The site on this target, a TetR-family transcriptional regulator from an unclassified Sphingomonas, posed a problem of mixed chemistry. Its largely helical surface put arginines and glutamates among histidines, glutamines and greasy side chains, so a partner had to cover nonpolar patches while accommodating charges of both signs. All structures and binding outcomes here came from computation, and none from measurement.

Target sequence: MHGEPSLSAPSTALVRRDVREELLEAASALMTERDTLDLSLIDIGERAGANTAMVKYYFGNKEGLFVALLERDAQHTLEQLLRLLSMTIDPAEKMRRHLNGMLRTYFHRPYINRLLLQVLHHQSQERRQEIVDRFTRPLTEAYRQLIDEGVAAGLFRPLDPMFLYFQAVGICEQLFSARILLPTVFKVEQFDRSQQERFIAQTIDIFMAGIARTPPSAAEARSKALAADR

Starting binder, 87 residues: MSDIRLGSMTLDELQEIVAKNADARSTDIIDRLADASPSERDRLKEELARRLAPSPDEADRIADALRELSAQSPRAVYDNFVILTPA

Predicted complex (target, then binder):
């Protein structure tokens, strides 16, 4: 039934789907398929099997839907990172898993960084700060903690956590912000699974090599040993 | 945070199992579950459960937990586990 929502429960044998969640997934899918945030509520409703009245009921307007989508996606990311930080594994493995998760998230939700920036630019200063306090600040503080742990463990070189946050997002995200270059410049319509895995592996390898503590040279080790004898 | 029950275990318990026992194939399965058809999801969850479990009895418990979690939303398994798995 196109354009007519149903609020009636299906058979008792089926787990009811959350219509609010279906609308968010519809928006996410359309943003991904069309590589744009410029969507109509009608398109989102049609994709989810709902109409504009249901979108307005759950979210008020398109901006409210975008905020809700961002909050859902950011909450998942933050919760997983906080769980990862609490694990008893070395900081380098924590960083590898974080980058792996971030890259895979971008492959499934390539719009997420653009959505964050658009939401932040279109909010009042007060609402912008609420979003930052809930999601962005805990996320950047999680980065600071991970970096400090790795430096203290002798695994990472000394690094500015703010710079590294931007660098990690930059190396992982640029492909997705610039997706239009794939078909137009590189003649790639979409990554297959092998290309995805190779891109993820190469990105992580480059990033981890860049932050790893460089072992002292033989000259540096000798100089340090001589100073300690004095 | 409240413990979400998934049959005979909590979400926290399942996440710890994933973090400790997942291998690269488990990561691939979790990633594919994000976009899989309903019939493919069942097969992938069963395979994932076997890879995560030390024994057939534990595999059944894990498979049940994965089914309960995926009933909450199509991407619930992905959303709760992807960052916990190895690259």
């Amino acid at each position: 039934m196109h354009g007519e929502p149903s609020l009636s429960a299906p058979s008792t044998a089926l787990v009811r789907r959350d219509v609010r969640e279906e609308l968010l997934e519809a928006a996410s899918a359309l943003m991904t398929e069309r590589d744009t945030l410029d969507l109509s509520l009608i398109d989102i409703g049609e994709r989810a099997g709902a109409n504009t009245a249901m979108v307005k009921y759950y979210f008020g307007n398109k901006e409210g839907l975008f905020v809700a989508l961002l909050e859902r996606d950011a909450q998942h990311t933050l919760e997983q990172l906080l769980r990862l930080l609490s694990m008893t594994i070395d900081p380098a493995e924590k960083m590898r898993r974080h980058l792996n998760g971030m890259l895979r998230t971008y492959f499934h939700r390539p719009y997420i960084n653009r959505l964050l920036l658009q939401v932040l630019h279109h909010q009042s200063q007060e609402r912008r700060q609420e979003i930052v306090d809930r999601f962005t600040r805990p996320l950047t503080e999680a980065y600071r903690q991970l970096i400090d742990e790795g430096v203290a463990a002798g695994l990472f070189r000394p690094l500015d956590p703010m710079f590294l946050y931007f660098q990690a997002v930059g190396i992982c995200e640029q492909l997705f912000s610039a997706r239009i270059l794939l078909p137009t410049v590189f003649k790639v319509e979409q990554f297959d699974r092998s290309q995805q895995e190779r891109f993820i592996a190469q990105t992580i390898d480059i990033f981890m090599a860049g932050i790893a503590r460089t072992p002292p040279s033989a000259a540096e080790a000798r100089s340090k040993a001589l100073a300690a004898d004095r | 945070m409240s413990d979400i029950r998934l049959g005979s275990m909590t979400l926290d318990e399942l996440q710890e199992i994933v973090a400790k026992n997942a291998d690269a194939r488990s990561t691939d399965i979790i990633d594919r579950l994000a976009d899989a058809s309903p019939s493919e999801r069942d097969r992938l969850k069963e395979e994932l459960a076997r890879r995560l479990a030390p024994s057939p009895d534990e595999a059944d418990r894990i498979a049940d937990a994965l089914r309960e979690l995926s009933a909450q939303s199509p991407r619930a398994v992905y959303d709760n586990f992807v960052i916990l798995t190895p690259a």

Each step made replacements in the binder and was compared with the baseline, the best design up to then.

## Step 1: positions 80 and 85

Glutamine in place of Asn80 and asparagine in place of Thr85 were predicted to diminish binding greatly. Asn80 had only grazed target Gln80, and Thr85 had made a backbone hydrogen bond to target Asn100. The variant had no reliable pose, and those modest contacts did not explain the loss.

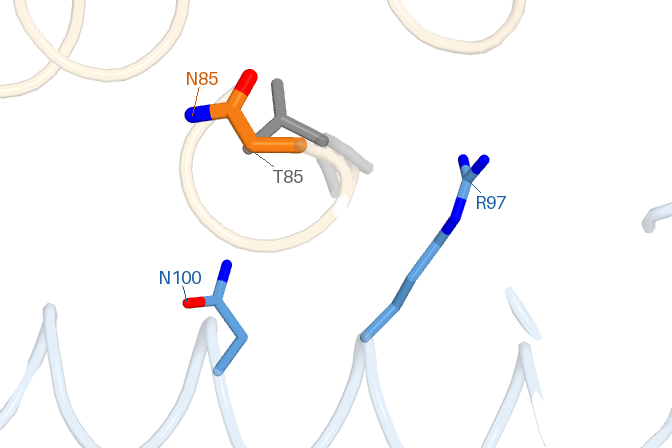
Asparagine in place of Thr85 near target Arg97 and Asn100, with the old side chain gray, the new one orange and target residues blue. Throughout, dashed lines are the polar contacts of just the one model drawn; the text goes by what most predictions agree on, which may be fewer bonds.

## Step 2: positions 31, 73 and 79

With glutamate in place of Asp31, glycine in place of Ser73 and lysine in place of Asp79, predicted binding was far weaker. No dependable pose emerged. Asp31 had formed salt bridges with target Arg104 and Arg193, and Asp79 with target Arg109, so the lysine may have turned attraction into repulsion.

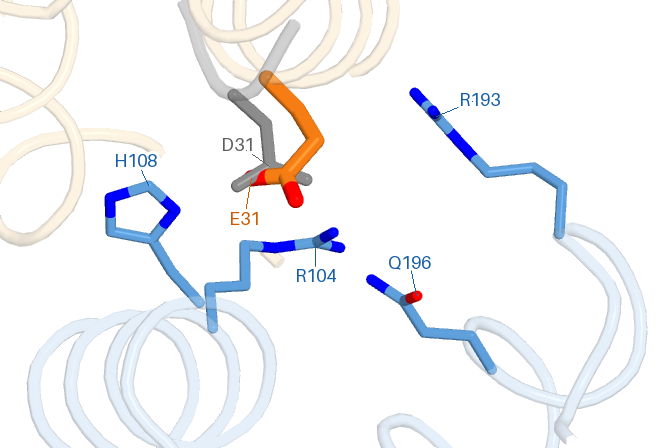
Glutamate in place of Asp31, with target Arg104, His108, Arg193 and Gln196.

## Step 3: positions 15, 32 and 78

Aspartate in place of Gln15, glutamate in place of Arg32 and threonine in place of Tyr78 came out behind in the prediction. Gln15 had hydrogen-bonded to target Arg83, Arg32 had rested on target Arg193, and Tyr78 had lain against target Arg104 and His108. The shorter side chains perhaps fell short, though the pose was too uncertain to tell.

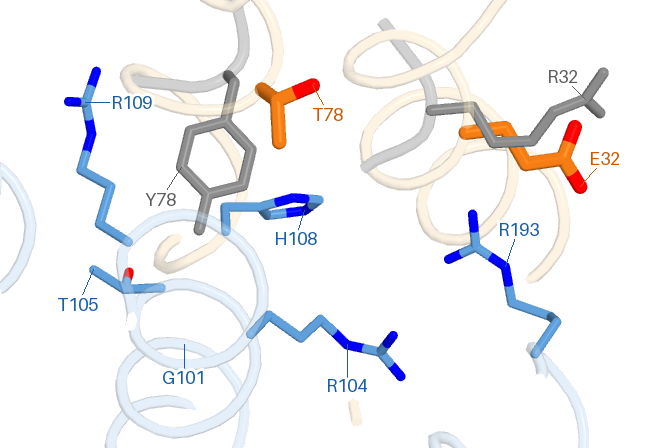
Threonine in place of Tyr78 and glutamate in place of Arg32, with target Arg104, His108 and Arg193.

## Step 4: positions 75 and 83

Serine in place of Arg75 and tyrosine in place of Ile83 were predicted to boost binding, and this became the baseline. Arg75, in a loop, had sat near the like charge of target Arg109, whereas serine hydrogen-bonded to that arginine and to target Glu25. Tyrosine, in helix 5, kept isoleucine's packing against target Gln80, His98 and Gly101, and traded target Leu81 for Thr77 and Met102. Relieved repulsion, a better-filled hollow or both could have helped.

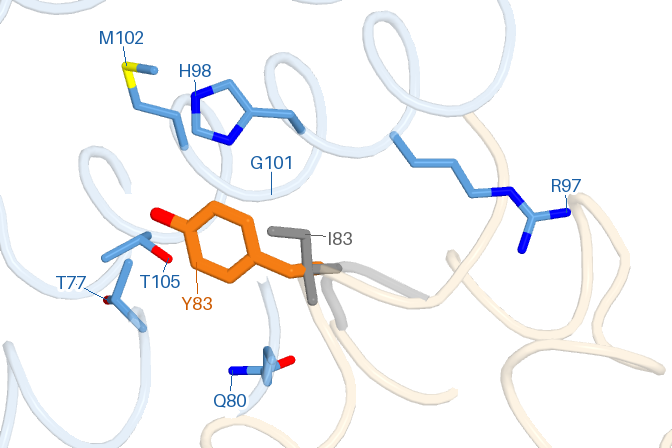
Tyrosine in place of Ile83, with target Thr77, Gln80, His98, Gly101 and Met102.

## Step 5: positions 19, 82 and 84

A variant with threonine in place of Ala19, histidine in place of Val82 and phenylalanine in place of Leu84 was predicted to bind worse. Threonine kept alanine's contacts with target Met87 and Arg97, histidine added a hydrogen bond to target Thr105, and phenylalanine reached target Met87. These gains did not explain the decline, although binder Ser75 lost its bond to target Arg109.

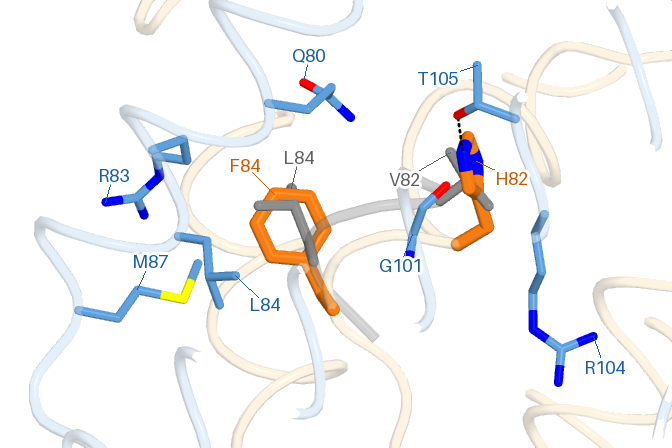
Phenylalanine in place of Leu84 and histidine in place of Val82, with target Arg83, Met87, Arg104 and Thr105.

## Step 6: positions 19 and 85

Tyrosine in place of Ala19 and glutamate in place of Thr85 were expected to reduce affinity sharply. No pose could be trusted. Ala19, in helix 1, had nestled against target Met87, where a ring may have been too bulky; Thr85 had merely brushed the target.

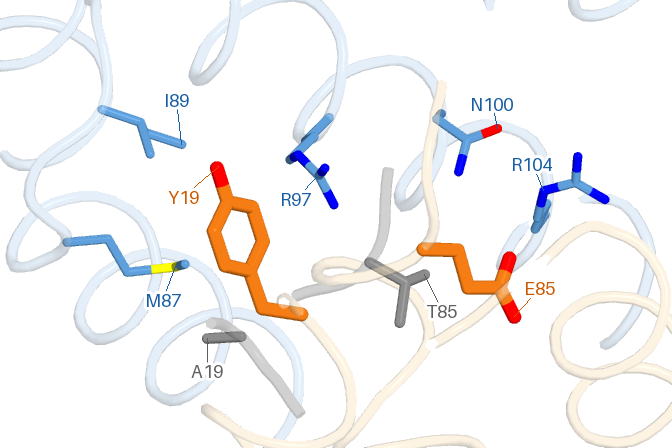
Tyrosine in place of Ala19 and glutamate in place of Thr85, with target Met87, Arg97 and Asn100.

## Step 7: positions 20, 82 and 83

Predicted binding was much weaker with methionine in place of Lys20, isoleucine in place of Val82 and glutamine in place of Tyr83. Lys20 had made no lasting contact, and Val82 had leaned on target Arg104. The pose was unresolved, but losing the ring's broad packing around target Gly101 was a plausible cause.

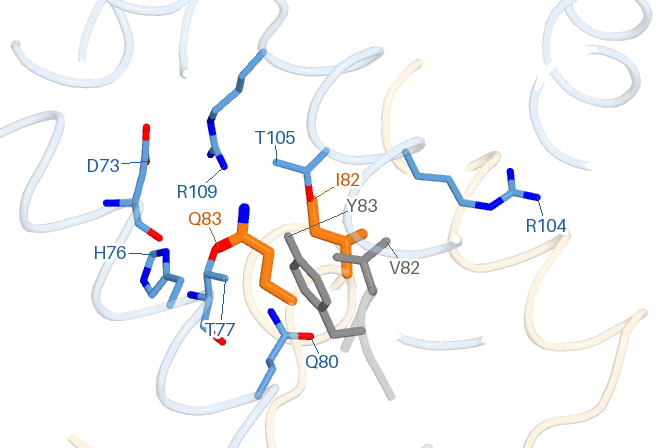
Glutamine in place of Tyr83 and isoleucine in place of Val82, laid onto the earlier design's pose, with target Thr77, Gln80 and Arg104.

## Step 8: positions 28, 83 and 87

Glutamate in place of Asp28, asparagine in place of Tyr83 and glycine in place of Ala87 were predicted to diminish binding. Asparagine hydrogen-bonded to the backbone of target Met102 but no longer covered target Thr77 or His98, suggesting that a polar bond was poor compensation for a ring. Glycine gave up most of alanine's contact with target Asn100, and glutamate made no stable contact.

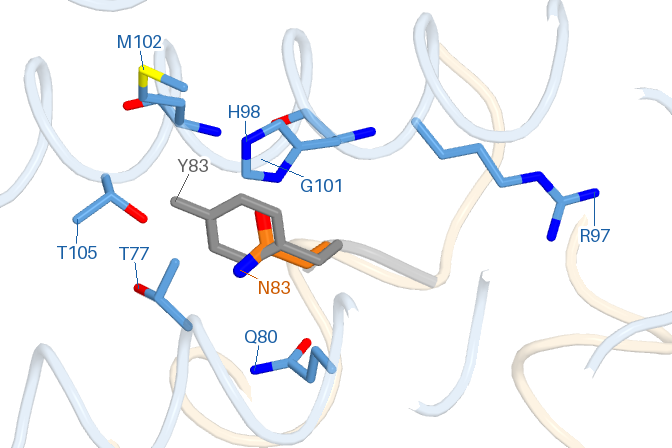
Asparagine in place of Tyr83, with target Thr77, His98, Gly101 and Met102.

## Step 9: positions 15, 32 and 87

The combination of aspartate in place of Gln15, asparagine in place of Arg32 and leucine in place of Ala87 came out far behind in the prediction. The original residues had packed against target Arg83, Arg193 and Asn100, respectively. With no credible pose, lost reach could not be distinguished from crowding by the leucine.

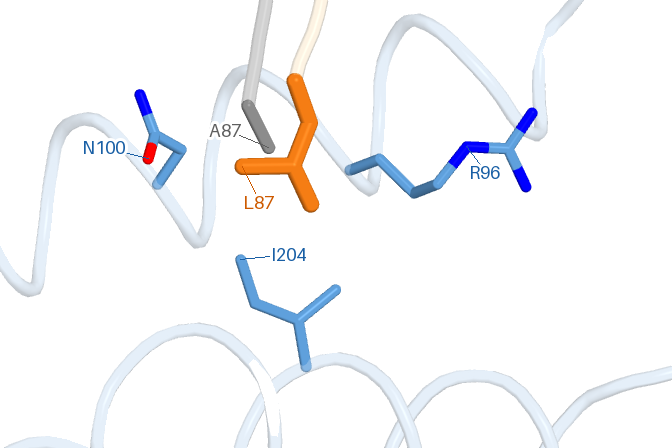
Leucine in place of Ala87, with target Arg96, Asn100 and Ile204.

## Step 10: positions 19, 32 and 84

Leucine in place of Ala19, alanine in place of Arg32 and methionine in place of Leu84 were expected to reduce affinity. Leucine still touched target Met87 but lost the backbone hydrogen bond to target Arg97, and alanine scarcely reached target Arg193. These losses may have outweighed methionine's added contact with target Met87.

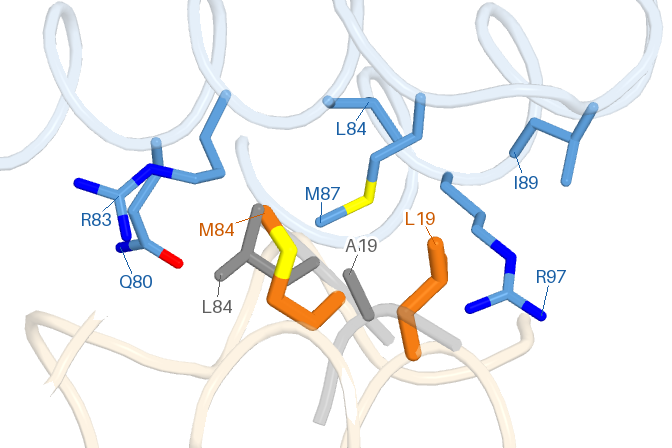
Methionine in place of Leu84 and leucine in place of Ala19, with target Arg83, Met87 and Arg97.

## Step 11: positions 30, 46 and 78

With valine in place of Ile30, arginine in place of Glu46 and histidine in place of Tyr78, the design was predicted to bind better and became the baseline. Positions 30 and 46 made no steady target contact before or after. Histidine kept the packing on target His108 but gave up tyrosine's contacts with target Arg104 and Thr105. Binder Ser75 switched from target Arg109 to His108, and binder Val82 settled against target Gly101. The smaller ring may have let its neighbors adjust, but the cause stayed unclear.

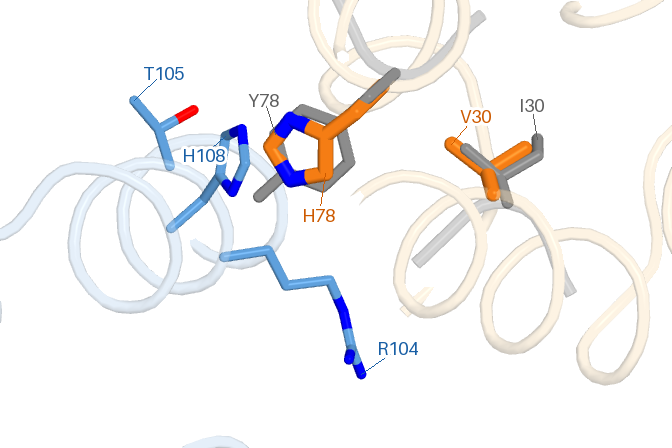
Histidine in place of Tyr78 and valine in place of Ile30, with target Arg104, Thr105 and His108.

## Step 12: positions 31, 54 and 78

Glutamate in place of Asp31, alanine in place of Pro54 and phenylalanine in place of His78 left predicted binding far weaker. Phenylalanine packed on target Arg104 and His108, and position 54 stayed clear of the target. However, the pose shifted, glutamate held neither of Asp31's salt bridges, and binder Asp12 lost its own to target Arg83. The broken charge pairs probably contributed.

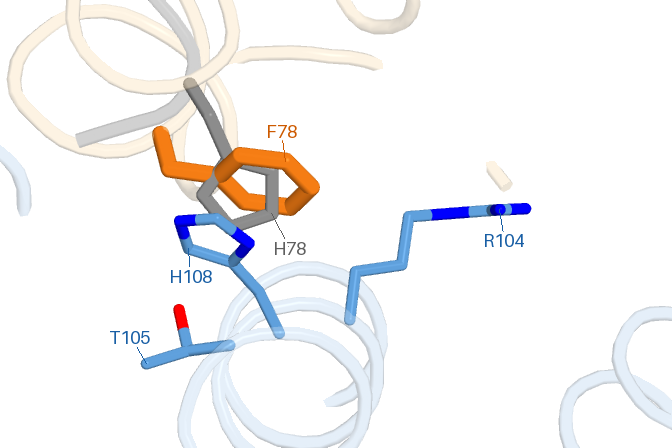
Phenylalanine in place of His78, with target Arg104, Thr105 and His108.

## Step 13: positions 45, 63 and 66

Glutamine in place of Lys45, leucine in place of Ala63 and methionine in place of Leu66 were expected to enhance affinity, and were carried forward. These positions, in helices 3 and 4, had no steady target contact in either design. Binder Asp28 regained a salt bridge with target Arg193, and binder Ser75 returned from target His108 to Arg109. Any benefit was presumably indirect, through the binder's own fold.

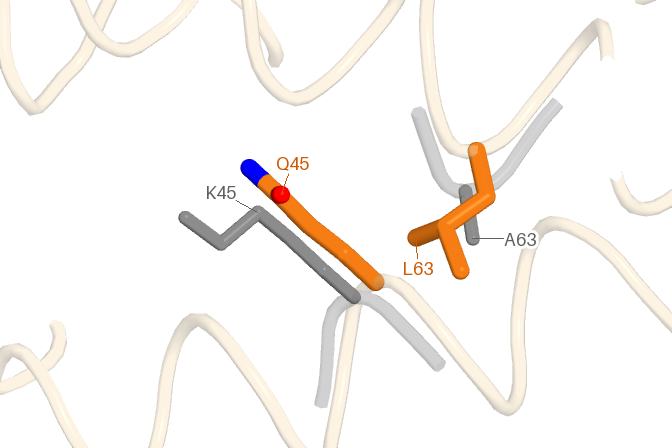
Glutamine in place of Lys45 and leucine in place of Ala63, with no target residue near enough to draw.

## Step 14: positions 16 and 82

Aspartate in place of Glu16 and histidine in place of Val82 were predicted to diminish binding greatly. Aspartate preserved the salt bridge with target Arg83. Histidine exchanged valine's packing on target Arg104 for packing on target Gly101 and hydrogen bonds to target Gln80 and Thr105. Burying a polar ring may have been costly, but the contacts hardly explained so large a drop.

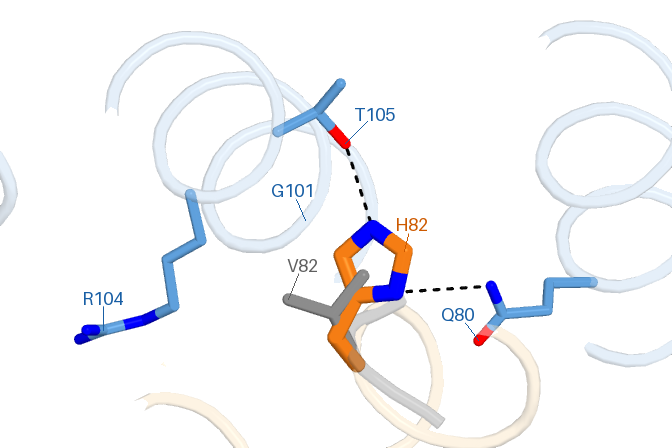
Histidine in place of Val82, with target Gln80, Gly101, Arg104 and Thr105.

## Step 15: positions 12 and 15

The design with glutamine in place of Asp12 and asparagine in place of Gln15 was predicted to bind much worse. Asparagine still lay against target Arg83, but the neutral Gln12 lost the salt bridge and backbone hydrogen bond to it, likely loosening helix 1. Binder Val82 and Tyr83 also lost their backbone bonds to target Gln80.

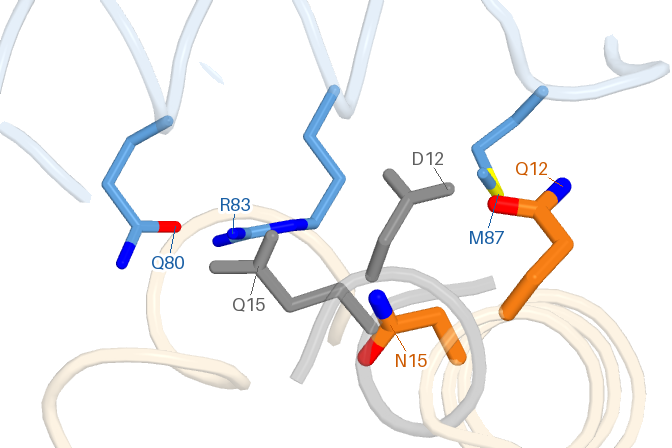
Asparagine in place of Gln15 and glutamine in place of Asp12, with target Gln80, Arg83 and Met87.

## Step 16: positions 12 and 81

Asparagine in place of Asp12 and glutamate in place of Phe81 came out far behind in the prediction, without a reliable pose. Asparagine kept aspartate's size but lacked the charge to pair with target Arg83. Phe81 had bonded to target Gln80 only through the backbone, so its ring may have mattered within the binder.

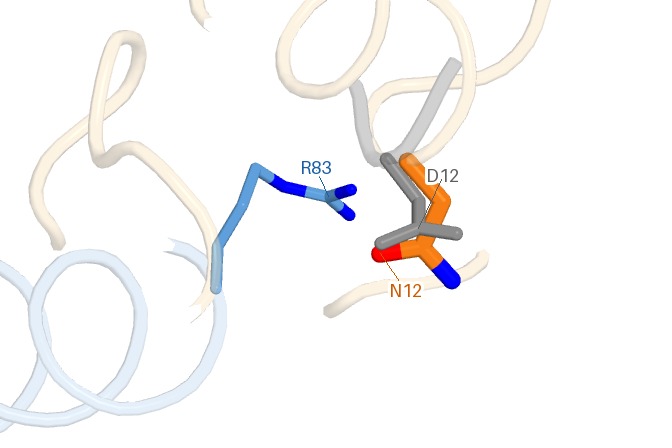
Asparagine in place of Asp12, laid onto the earlier design's pose, with target Arg83.

## Step 17: positions 15, 31 and 80

Tyrosine in place of Gln15, glutamate in place of Asp31 and leucine in place of Asn80 were expected to reduce affinity severely. The pose was again uncertain. Leucine's side chain could not reproduce Asn80's hydrogen bond to target His76, and tyrosine added bulk beside target Arg83. Every variant with Glu31 fell far behind, hinting that its extra methylene misplaced the charge, though it was never tried alone.

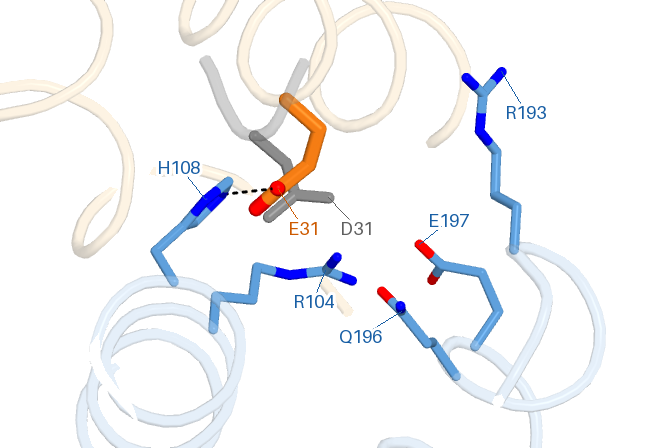
Glutamate in place of Asp31, with target Arg104, His108, Arg193, Gln196 and Glu197.

## What the predictions favored

The best design combined the replacements of steps 4, 11 and 13, and its predicted binding was far stronger than the start's, with a confidently modelled interface.

Final sequence: MSDIRLGSMTLDELQEIVAKNADARSTDIVDRLADASPSERDRLQRELARRLAPSPDEADRILDAMRELSAQSPSAVHDNFVYLTPA

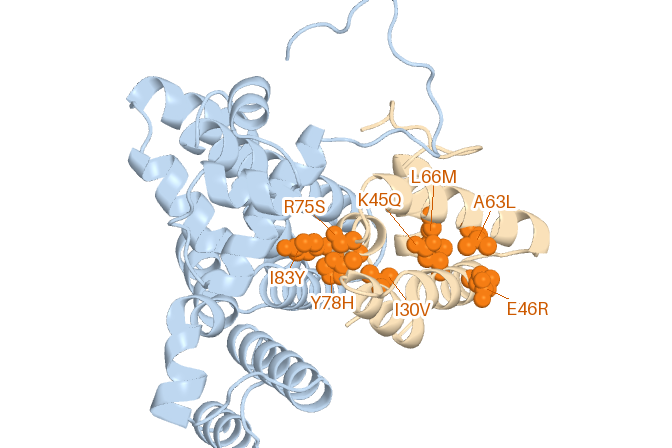
The final complex, with the target pale blue, the binder pale orange and side chains differing from the start as orange spheres.

Because replacements always came in groups, the preferences at single positions remained inferences. The predictions favored binder acids facing the target's arginines: Asp12 and Glu16 at Arg83, Asp31 between Arg104 and Arg193, Asp28 at Arg193, and Asp79 at Arg109. In helix 5 they favored a large aromatic residue at 83, spanning target Thr77, His98, Gly101 and Met102, flanked by binder Val82 and Leu84. Histidine at binder position 78 suited target His108, and small residues at binder positions 19 and 87 suited target Met87 and Asn100.

The predictions disfavored positive charge near target Arg109, where binder Ser75 served well. They also ran against neutralizing binder Asp12, lengthening Asp31, shortening Arg32, enlarging Ala19 and trading Val82 or Tyr83 for polar side chains, even when new hydrogen bonds appeared.